# Mutating a nanobody against a Sce7726 family protein

The surface this nanobody covers has three parts: one face of a helix near the target's N-terminus, the edge of a neighboring β-strand, and a short stretch at the C-terminus. The target is a Sce7726 family protein from the Terrabacteria group, and the sequence used may represent just one domain of it.

Target sequence: MRDRDVRVSLLRHLHHEHQEPGTLFVDELDLGGLVRVDVAAINGSLWGYEIKSARDTLRRLPLQVEVYSRVLDHAALVVADRHHEHALDLLPDWWQIYVATATPDGVELMLERPGGQNPDVDPMQLAQLLWRDEALAELAERGLDRGVRSKPRRAVWQRLAESLDLPELQRCVRQRLKTRVGWRVGR

Starting nanobody: QVQLVESGGGLVQAGGSLRLSCAASGSISSSFPMGWYRQAPGKQRELVAAIYGGDSTKYADSVKGRFTISRDNAKNTVYLQMNSLKPGDTAVYYCNLLLADGKVYQSYWGQGTQVTVSS

Predicted starting complex, target first:
């Protein structure tokens, strides 16, 4: 059971689970250069799905959990059966768990544990999901860009995280991710 | 931009049949999932049937044996043949398409077509 086979099955499943109009799914969402979310879903929330197929180890999972848990609204592990029991010890209670099993027609996903809302989103880590130009544009739209227009991106991110309450920051981050030009062919 | 146009809805007596069509505009690969969802008043939208690449299908338990999803890849059109209709099938039926574009996948919905089954 290869990672690609699990990814195909996951995308089919997410297509049916996320019915909100305007939902966008993104392969390999970069989180500040530290880790990359295997599949993200972006709608009224920011969702991240990590895949651990039978060929993977759980060696990097603690780091992935730490990084994902600072920025995602909802997180899920999609894990091969052989890893399932060990993975339970590594995940916060609010993480969703799917168990992936091989079938003649591909991979079947079984919901093992429902997820919940992330209680611990970090505004500065969340702001860092934006490109500098995106973050600066959000500040400029609010008249808050004075003093940081020529500063490095960290200063721009910090101004944004300090200036918006968390729900507003979450909304603007999702909006920018959904409209990001460099993700689509021909844009 | 992809647009989905549903047709074939209407009023029908219990036990009757309807065939819904959904045509997708634009250049679309036959490997993309397409499907039908329905929403009755005061209820959540639910999956009715889906068709994937390789023509594998999935049906809601409530419609198995009565509804058949099919696809004409040359016309980018998906069909839902609905037989043995019951008053409980009354809903707005929506077509759905999941389309890849670079590293993103986007879900497209039609405007819906009303199906009303009278007793």
């Amino acid at each position: 059971m290869r990672d690609r086979d699990v990814r195909v099955s996951l995308l089919r499943h997410l297509h049916h689970e996320h019915q909100e109009p305007g939902t966008l799914f993104v392969d390999e969402l970069d989180l500040g250069g530290l880790v990359r979310v295997d599949v993200a879903a972006i709608n009224g929330s920011l969702w991240g799905y990590e895949i651990k197929s039978a060929r993977d180890t759980l060696r990097r999972l603690p780091l992935q959990v730490e990084v994902y848990s600072r920025v995602l609204d909802h997180a899920a592990l999609v894990v091969a059966d052989r890893h399932h029991e060990h993975a339970l010890d590594l995940l916060p209670d609010w993480w969703q768990i799917y168990v992936a099993t091989a079938t003649p027609d591909g991979v079947e996903l079984m919901l093992e544990r429902p997820g919940g809302q992330n209680p611990d989103v970090d505004p500065m880590q969340l702001a860092q999901l934006l490109w500098r130009d995106e973050a600066l544009a959000e500040l400029a739209e609010r008249g808050l860009d004075r003093g940081v227009r020529s500063k490095p991106r960290r200063a721009v991110w910090q101004r944004l995280a300090e200036s918006l309450d968390l729900p507003e920051l979450q909304r603007c981050v999702r909006q920018r991710l959904k409209t990001r030009v460099g993700w689509r062919v021909g844009r | 931009q992809v647009q989905l146009v549903e047709s074939g809805g209407g009023l029908v007596q219990a036990g009757g049949s309807l065939r819904l069509s959904c045509a997708a505009s634009g250049s679309i690969s036959s490997s993309f999932p397409m499907g039908w969802y329905r929403q009755a008043p005061g209820k959540q939208r639910e999956l009715v049937a889906a068709i994937y690449g390789g023509d594998s299908t999935k049906y809601a338990d409530s419609v198995k044996g009565r509804f058949t999803i099919s696809r004409d890849n040359a016309k980018n059109t998906v069909y839902l043949q609905m037989n043995s209709l019951k008053p409980g099938d009354t809903a707005v039926y929506y077509c759905n398409l999941l389309l890849a574009d670079g590293k993103v996948y986007q879900s497209y919905w039609g405007q819906g077509t009303q199906v009303t089954v009278s007793s």

Residues are numbered sequentially along each chain, without an antibody numbering scheme. Every structure and binding effect described here comes from computation, and none has been measured.

In the starting model, the binder's CDR2, framework and CDR3 meet the target's helix around Arg12, His15 and His16. CDR3 also runs along the target's strand at Phe25 and Asp27 and reaches Trp183 and Arg184. Each variant is built on the best design so far and compared with it. We call that design the reference, and at first it is the starting nanobody.

## 1. Ser107Gly

Ser107, in the binder's CDR3, only grazes the target's His15. Our calculations indicate that Ser107Gly disfavors complex formation. The variant has no dependable docked structure, and losing so marginal a contact hardly explains the result. Glycine may leave this part of the loop too flexible.

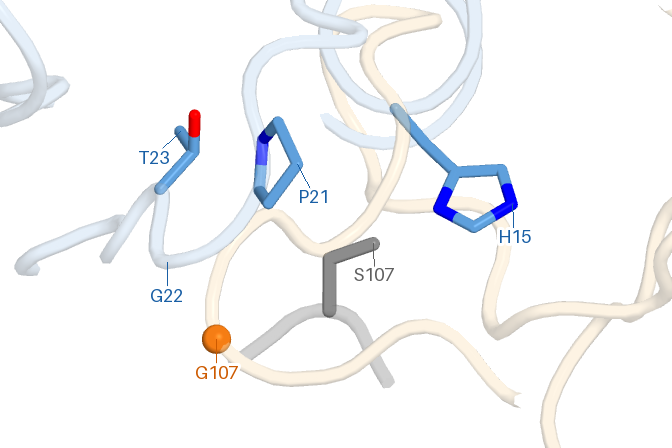
Ser107Gly, overlaid on the reference pose near His15 and Thr23, with the old side chain gray, the new one orange and target residues blue. In every panel, a dashed line is a polar contact in that particular model; the description keeps to bonds found in a majority of the models.

## 2. Ser107Asp

Ser107Asp puts a carboxylate at the same position beside the target's His15. This binder is expected to bind less avidly than the reference, and its placement is again uncertain. Removing the side chain and charging it both cost something, so a small, neutral polar group may suit the local structure. The contacts offer no firmer explanation.

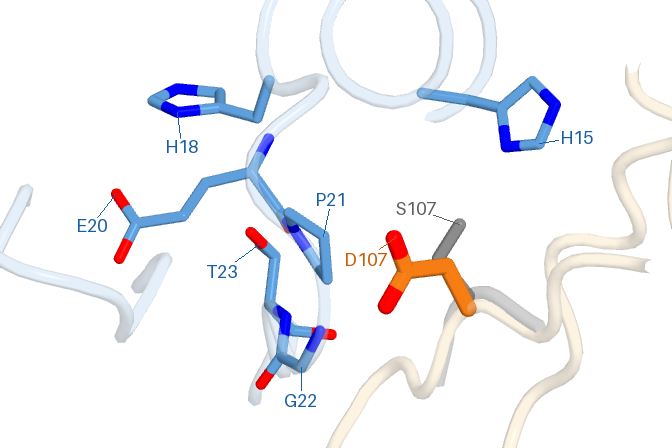
Ser107Asp, overlaid on the reference pose near the target's His15, His18 and Glu20.

## 3. Leu98Ser

Leu98 of CDR3 lies against the target's His15 and Phe25, spanning helix and strand. The Leu98Ser form performs worse than the reference in the prediction, with no reliable pose. A short, polar serine probably cannot fill the space between the two rings.

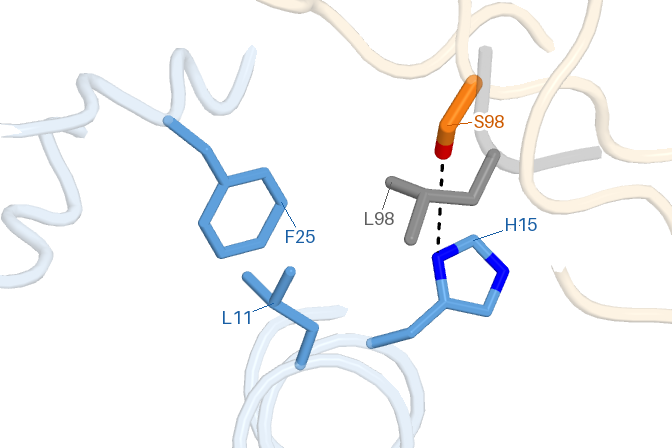
Leu98Ser with the target's Leu11, His15 and Phe25.

## 4. Tyr52Asp/Val104Met

Tyr52 of CDR2 rests on the target's Arg12 and hydrogen-bonds to His16, while Val104 of CDR3 nestles among the target's Leu24, Trp183 and Arg184. The predicted affinity of Tyr52Asp/Val104Met decreases, and no convincing complex emerges. Aspartate gives up an aromatic surface and methionine lengthens a compact side chain, but this pair alone cannot tell us which matters.

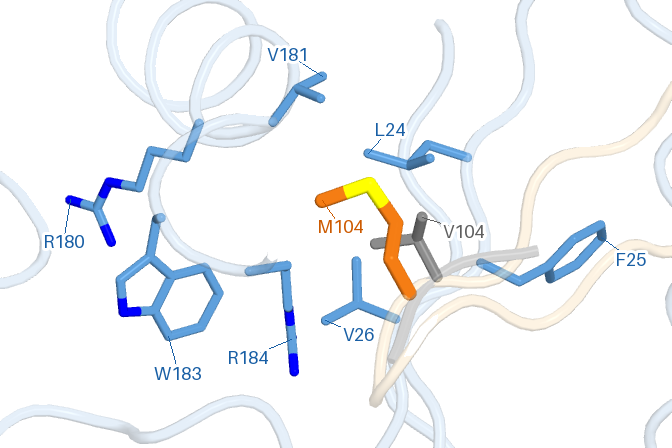
The Val104Met mutation of this pair, with the target's Leu24, Val26, Trp183 and Arg184.

## 5. Leu98Glu

Leu98Glu offers a longer, charged replacement for the leucine that touches the target's His15 and Phe25. In the modelling it appears to impair binding, and its position on the target is unresolved. Together with the serine result, this suggests that length is not enough and that the site wants a hydrophobic side chain.

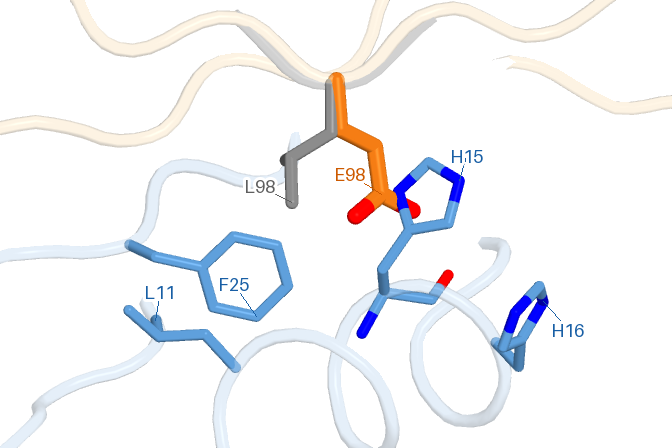
Leu98Glu, overlaid on the reference pose beside the target's Leu11, His15 and Phe25.

## 6. Ala50Ser

Ala50 of CDR2 makes only glancing contact with the target's His16. For Ala50Ser, the computed verdict is essentially no change in binding.

The serine finds no steady partner. Elsewhere, the binder's Pro33, Tyr52 and Leu98 gain packing against Arg12, Val8 and Leu11, respectively, while its Tyr37 loses a hydrogen bond to His16. These shifts may cancel, and the mutation is not kept.

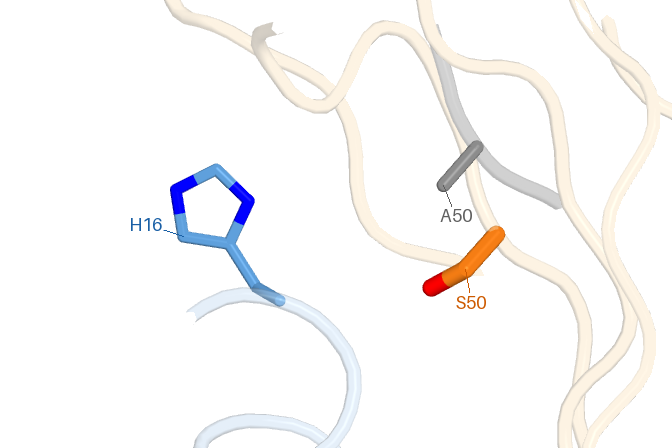
Ala50Ser beside the target's His16.

## 7. Val104Met

Val104Met now comes alone, replacing the valine that sits among the target's Leu24, Trp183 and Arg184. The calculations indicate that it disfavors the complex, and they yield no trustworthy pose.

This mutation is therefore harmful by itself, which leaves the effect of Tyr52Asp in variant 4 unknown. Hydrophobicity is evidently insufficient here. A compact, β-branched valine probably fits the space and supports an extended backbone better than methionine does.

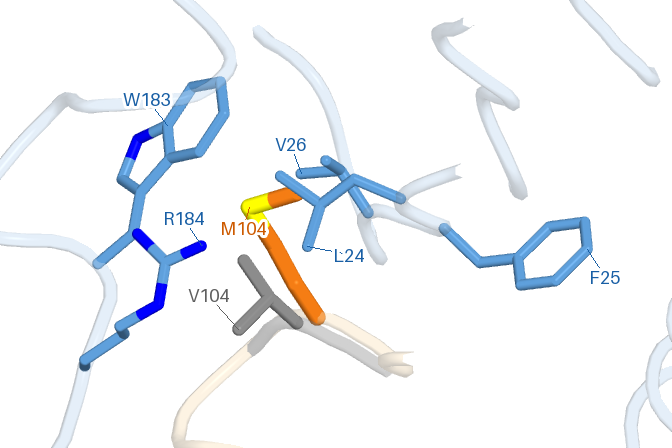
Val104Met, overlaid on the reference pose among the target's Leu24, Val26, Trp183 and Arg184.

## 8. Tyr52Arg

Tyr52Arg replaces the binder ring that lies on the target's Arg12 and hydrogen-bonds to His16. The model suggests this nanobody should bind less avidly than the reference, and cannot place it with confidence. The likely trouble is that a flat packing surface gives way to a positive charge next to another arginine.

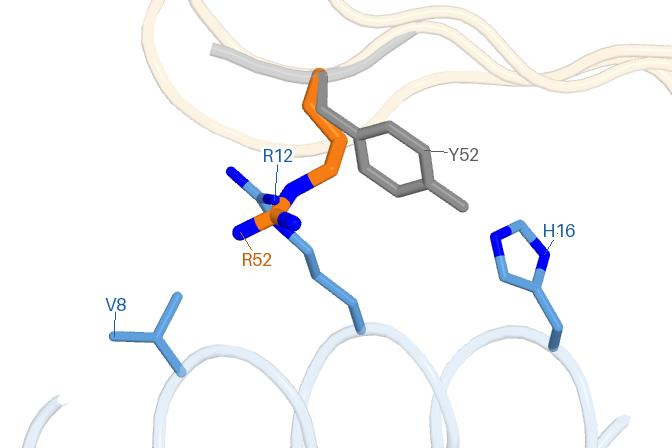
Tyr52Arg, overlaid on the reference pose near the target's Val8, Arg12 and His16.

## 9. Gly102Arg

Gly102 of CDR3 brushes the target's Trp183 and Val185. The Gly102Arg form is predicted to perform on a par with the reference.

The arginine packs against the target's Arg184 and hydrogen-bonds to its backbone, but the binder's Lys103 loses its bond to the backbone of Glu28. It looks like an even trade, and the reference stays as it is.

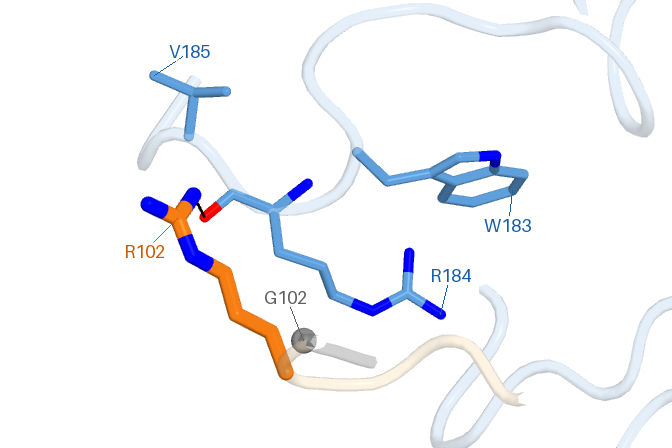
Gly102Arg with the target's Trp183, Arg184 and Val185.

## 10. Tyr52Trp/Asp101Glu

The binder's Tyr52 contacts the target's Arg12 and His16, and its Asp101, in CDR3, leans on Arg184. The computed affinity of Tyr52Trp/Asp101Glu is roughly maintained.

Trp52 keeps the packing on Arg12 and reaches Val8, but lacks the hydrogen bond to His16. Glu101 only skims Trp183 and Arg184. A larger aromatic seems tolerable at 52, although the two mutations could mask each other. Neither is carried forward.

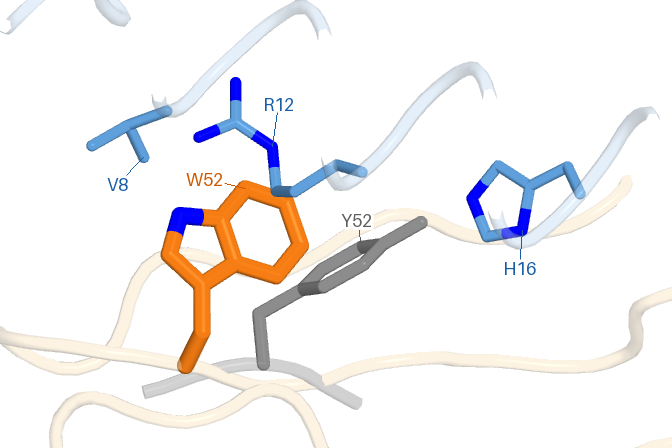
The Tyr52Trp mutation of this pair, with the target's Val8, Arg12 and His16.

## 11. Gly54Asp/Lys103Arg

Gly54 of CDR2 has no steady contact with the target. Lys103 of CDR3 makes main-chain hydrogen bonds with the target's Asp27 and Trp183, bonds to the backbone of Glu28, and packs against Trp183. Gly54Asp/Lys103Arg appears in the prediction to improve binding, and it becomes the reference.

Asp54 forms a salt bridge with the target's Arg12. Arg103 keeps the lysine's contacts, except for the main-chain bond to Trp183. The new charge pair is an attractive explanation, but neither mutation is tested alone, so the credit belongs to the two together.

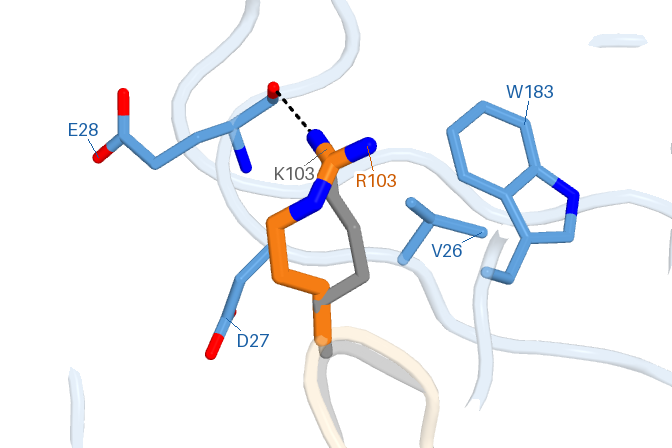
The Lys103Arg mutation of this pair, with the target's Asp27, Glu28 and Trp183.

## 12. Ala100Val/Gln106Glu

In CDR3, Ala100 has no regular target partner, whereas Gln106 lies against the target's Leu24 and hydrogen-bonds to Arg184. The predicted result for Ala100Val/Gln106Glu is much weaker binding than the reference, with no credible pose.

A glutamate near an arginine might look favorable, but it also brings charge against a leucine, and valine could strain the loop. We cannot separate these possibilities.

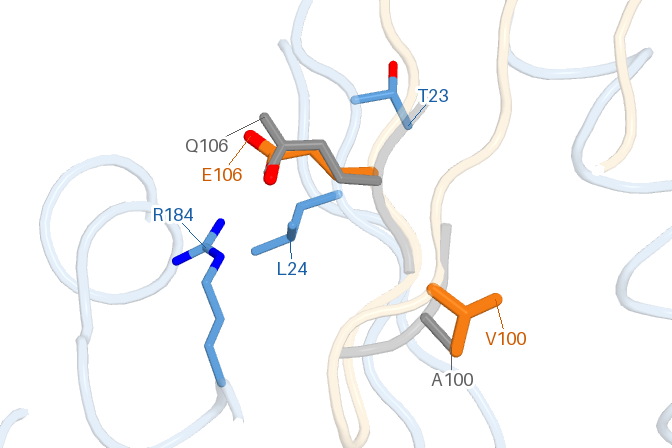
Ala100Val/Gln106Glu with the target's Thr23, Leu24 and Arg184.

## 13. Asp101Ser

The binder's Asp101 rests against the target's Arg184 without forming a salt bridge. Our calculations indicate that Asp101Ser favors complex formation, and it joins Gly54Asp/Lys103Arg in the reference.

Ser101 hydrogen-bonds to the backbone of Arg184. The binder's Gly102 gains a main-chain bond with the same residue, and its Arg103 now packs against Gly186. The smaller, neutral side chain probably lets the loop settle closer to the target's C-terminal backbone.

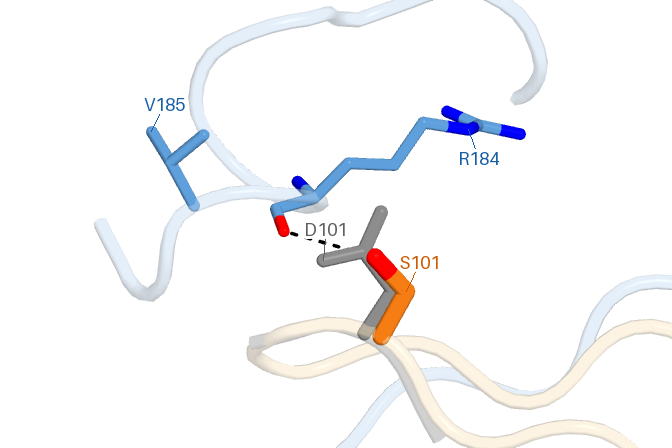
Asp101Ser with the target's Arg184 and Val185.

## 14. Gly102Leu

The binder's Gly102 now shares a main-chain hydrogen bond with the target's Arg184. With Gly102Leu, the nanobody is expected to bind less avidly than the reference.

Leu102 hardly reaches Arg184. The binder's Arg103 loses its packing on Trp183 and Gly186, along with the main-chain bond to Trp183 that it has in the current reference. New packing of Arg103 on Asp27 and of Val104 on Val181 does not seem to compensate.

Arginine was tolerated at 102 in the starting design, so bulk alone is a doubtful explanation. Leucine may disturb the closer fit that comes with Ser101, and its side chain offers no replacement hydrogen bond.

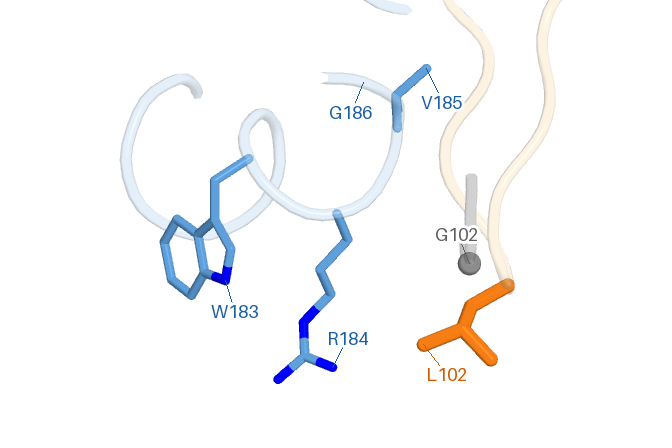
Gly102Leu with the target's Trp183, Arg184, Val185 and Gly186.

## 15. Val104Lys/Tyr105Val

The binder's Val104 is surrounded by the target's Leu24, Val26, Trp183 and Arg184. Its neighbor Tyr105 packs against Leu11, Phe25 and Asp27, pairs through its backbone with Phe25, and hydrogen-bonds to Asp27. The Val104Lys/Tyr105Val form performs far worse than the reference in the calculations, and no reliable complex is found.

Lysine brings a long, charged chain into a largely nonpolar site, while valine removes both a ring and a hydroxyl. Either could be responsible.

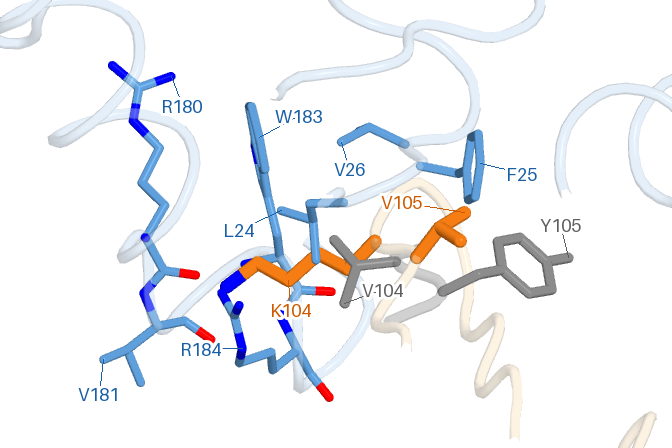
Val104Lys/Tyr105Val, overlaid on the reference pose near the target's Leu24, Phe25, Val26 and Trp183.

## 16. Pro33Ile

Pro33 of CDR1 makes only faint contact with the target's His15. The predicted affinity of the Pro33Ile variant increases greatly, and it becomes the reference.

Ile33 packs against both Arg12 and His15, and the binder's Phe32 now meets Val8 and Leu11, although its Tyr105 stops packing against Asp27. Isoleucine probably fills space that proline left open. Releasing proline's backbone constraint may also let CDR1 bring Phe32 onto the helix.

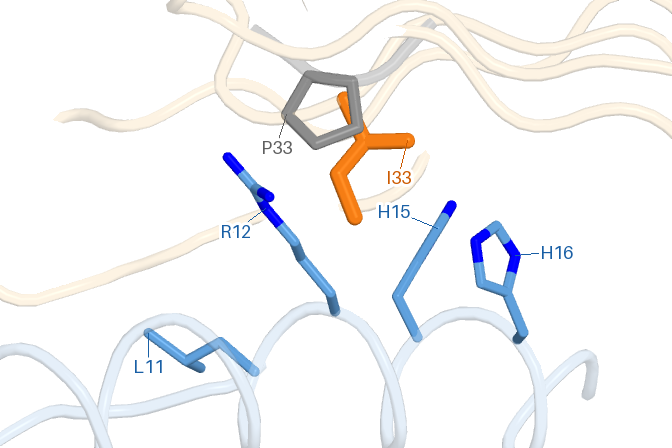
Pro33Ile with the target's Leu11, Arg12, His15 and His16.

## 17. Ile33Leu/Tyr52Phe

The binder's Ile33 and Tyr52 both lie on the target's Arg12. The isoleucine also touches His15, and the tyrosine hydrogen-bonds to His16. Ile33Leu/Tyr52Phe appears to impair the modelled binding.

Leu33 keeps only His15, and Phe52 keeps Arg12 but has no hydroxyl for His16. The binder also loses the Asp54 salt bridge, the packing of Tyr37 on Gln19, and that of Leu47 on His16. In exchange, its Tyr37 packs on His16, Asn96 packs on His15, and Gln106 bonds to the backbone of Thr23.

These conservative changes seem to shift the whole fit along the helix, though we cannot assign the loss to either one.

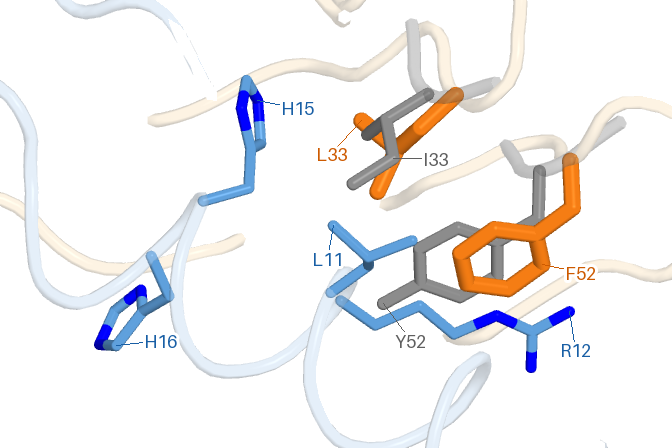
Ile33Leu/Tyr52Phe with the target's Leu11, Arg12, His15 and His16.

## 18. Tyr105Ile

The binder's Tyr105 covers the target's Leu11 and Phe25, pairs with the Phe25 backbone, and hydrogen-bonds to Asp27. For Tyr105Ile, the prediction is a large loss of binding relative to the reference, with no dependable pose.

Isoleucine could in principle keep the backbone pairing, so the tyrosine side chain itself seems to matter, through its ring, its hydroxyl or both. This also fits the result for variant 15, which had valine here.

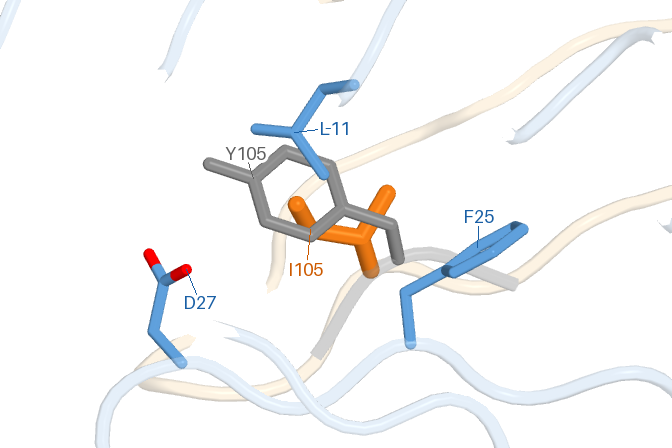
Tyr105Ile with the target's Leu11, Phe25 and Asp27.

## The resulting design

The best design is variant 16, which carries Pro33Ile/Gly54Asp/Asp101Ser/Lys103Arg. It is predicted to bind far better than the starting nanobody, and its interface is modelled with confidence.

Final nanobody: QVQLVESGGGLVQAGGSLRLSCAASGSISSSFIMGWYRQAPGKQRELVAAIYGDDSTKYADSVKGRFTISRDNAKNTVYLQMNSLKPGDTAVYYCNLLLASGRVYQSYWGQGTQVTVSS

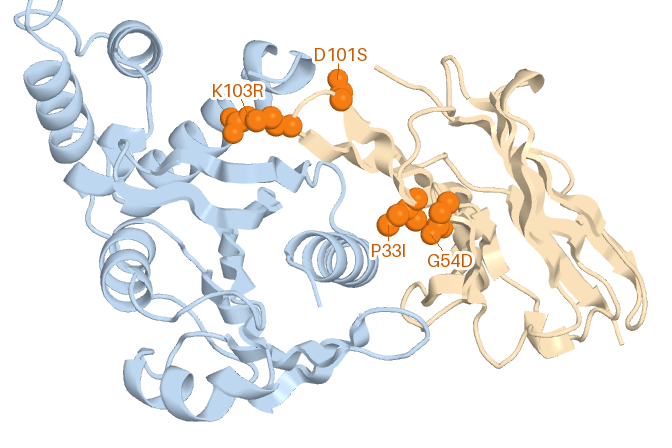
The whole final complex, with the target pale blue, the binder pale orange, and side chains that differ from the start shown as orange spheres.

## What this target wants from a binder

Along the target's helix, the predictions favor close hydrophobic packing with polar contacts around it. The binder's Ile33 covers Arg12 and His15, Phe32 covers Val8 and Leu11, and Leu98 spans His15 and Phe25. Position 52 suits an aromatic, with tyrosine also bonding to His16. Asp54 pairs with Arg12, though its benefit is seen only together with Arg103. The binder's Tyr37, Arg45, Leu47, Asn96 and Trp109 complete the contacts with His15, His16 and Gln19, but are not varied here.

At the strand and C-terminus, the predictions favor a CDR3 that lies close enough for main-chain hydrogen bonds. That means a small, neutral Ser101 followed by Gly102, a long basic residue at 103 against Trp183, a compact Val104, and Tyr105 reaching Leu11, Phe25 and Asp27. Gln106 and Ser107 are best left as they are.

The predictions argue against polar residues at 98, arginine at 52, leucine at 102, methionine at 104, an aliphatic residue at 105, and glycine or aspartate at 107. They also caution against adding an acid merely because a target arginine is near: beside Arg184, serine at 101 does better than aspartate.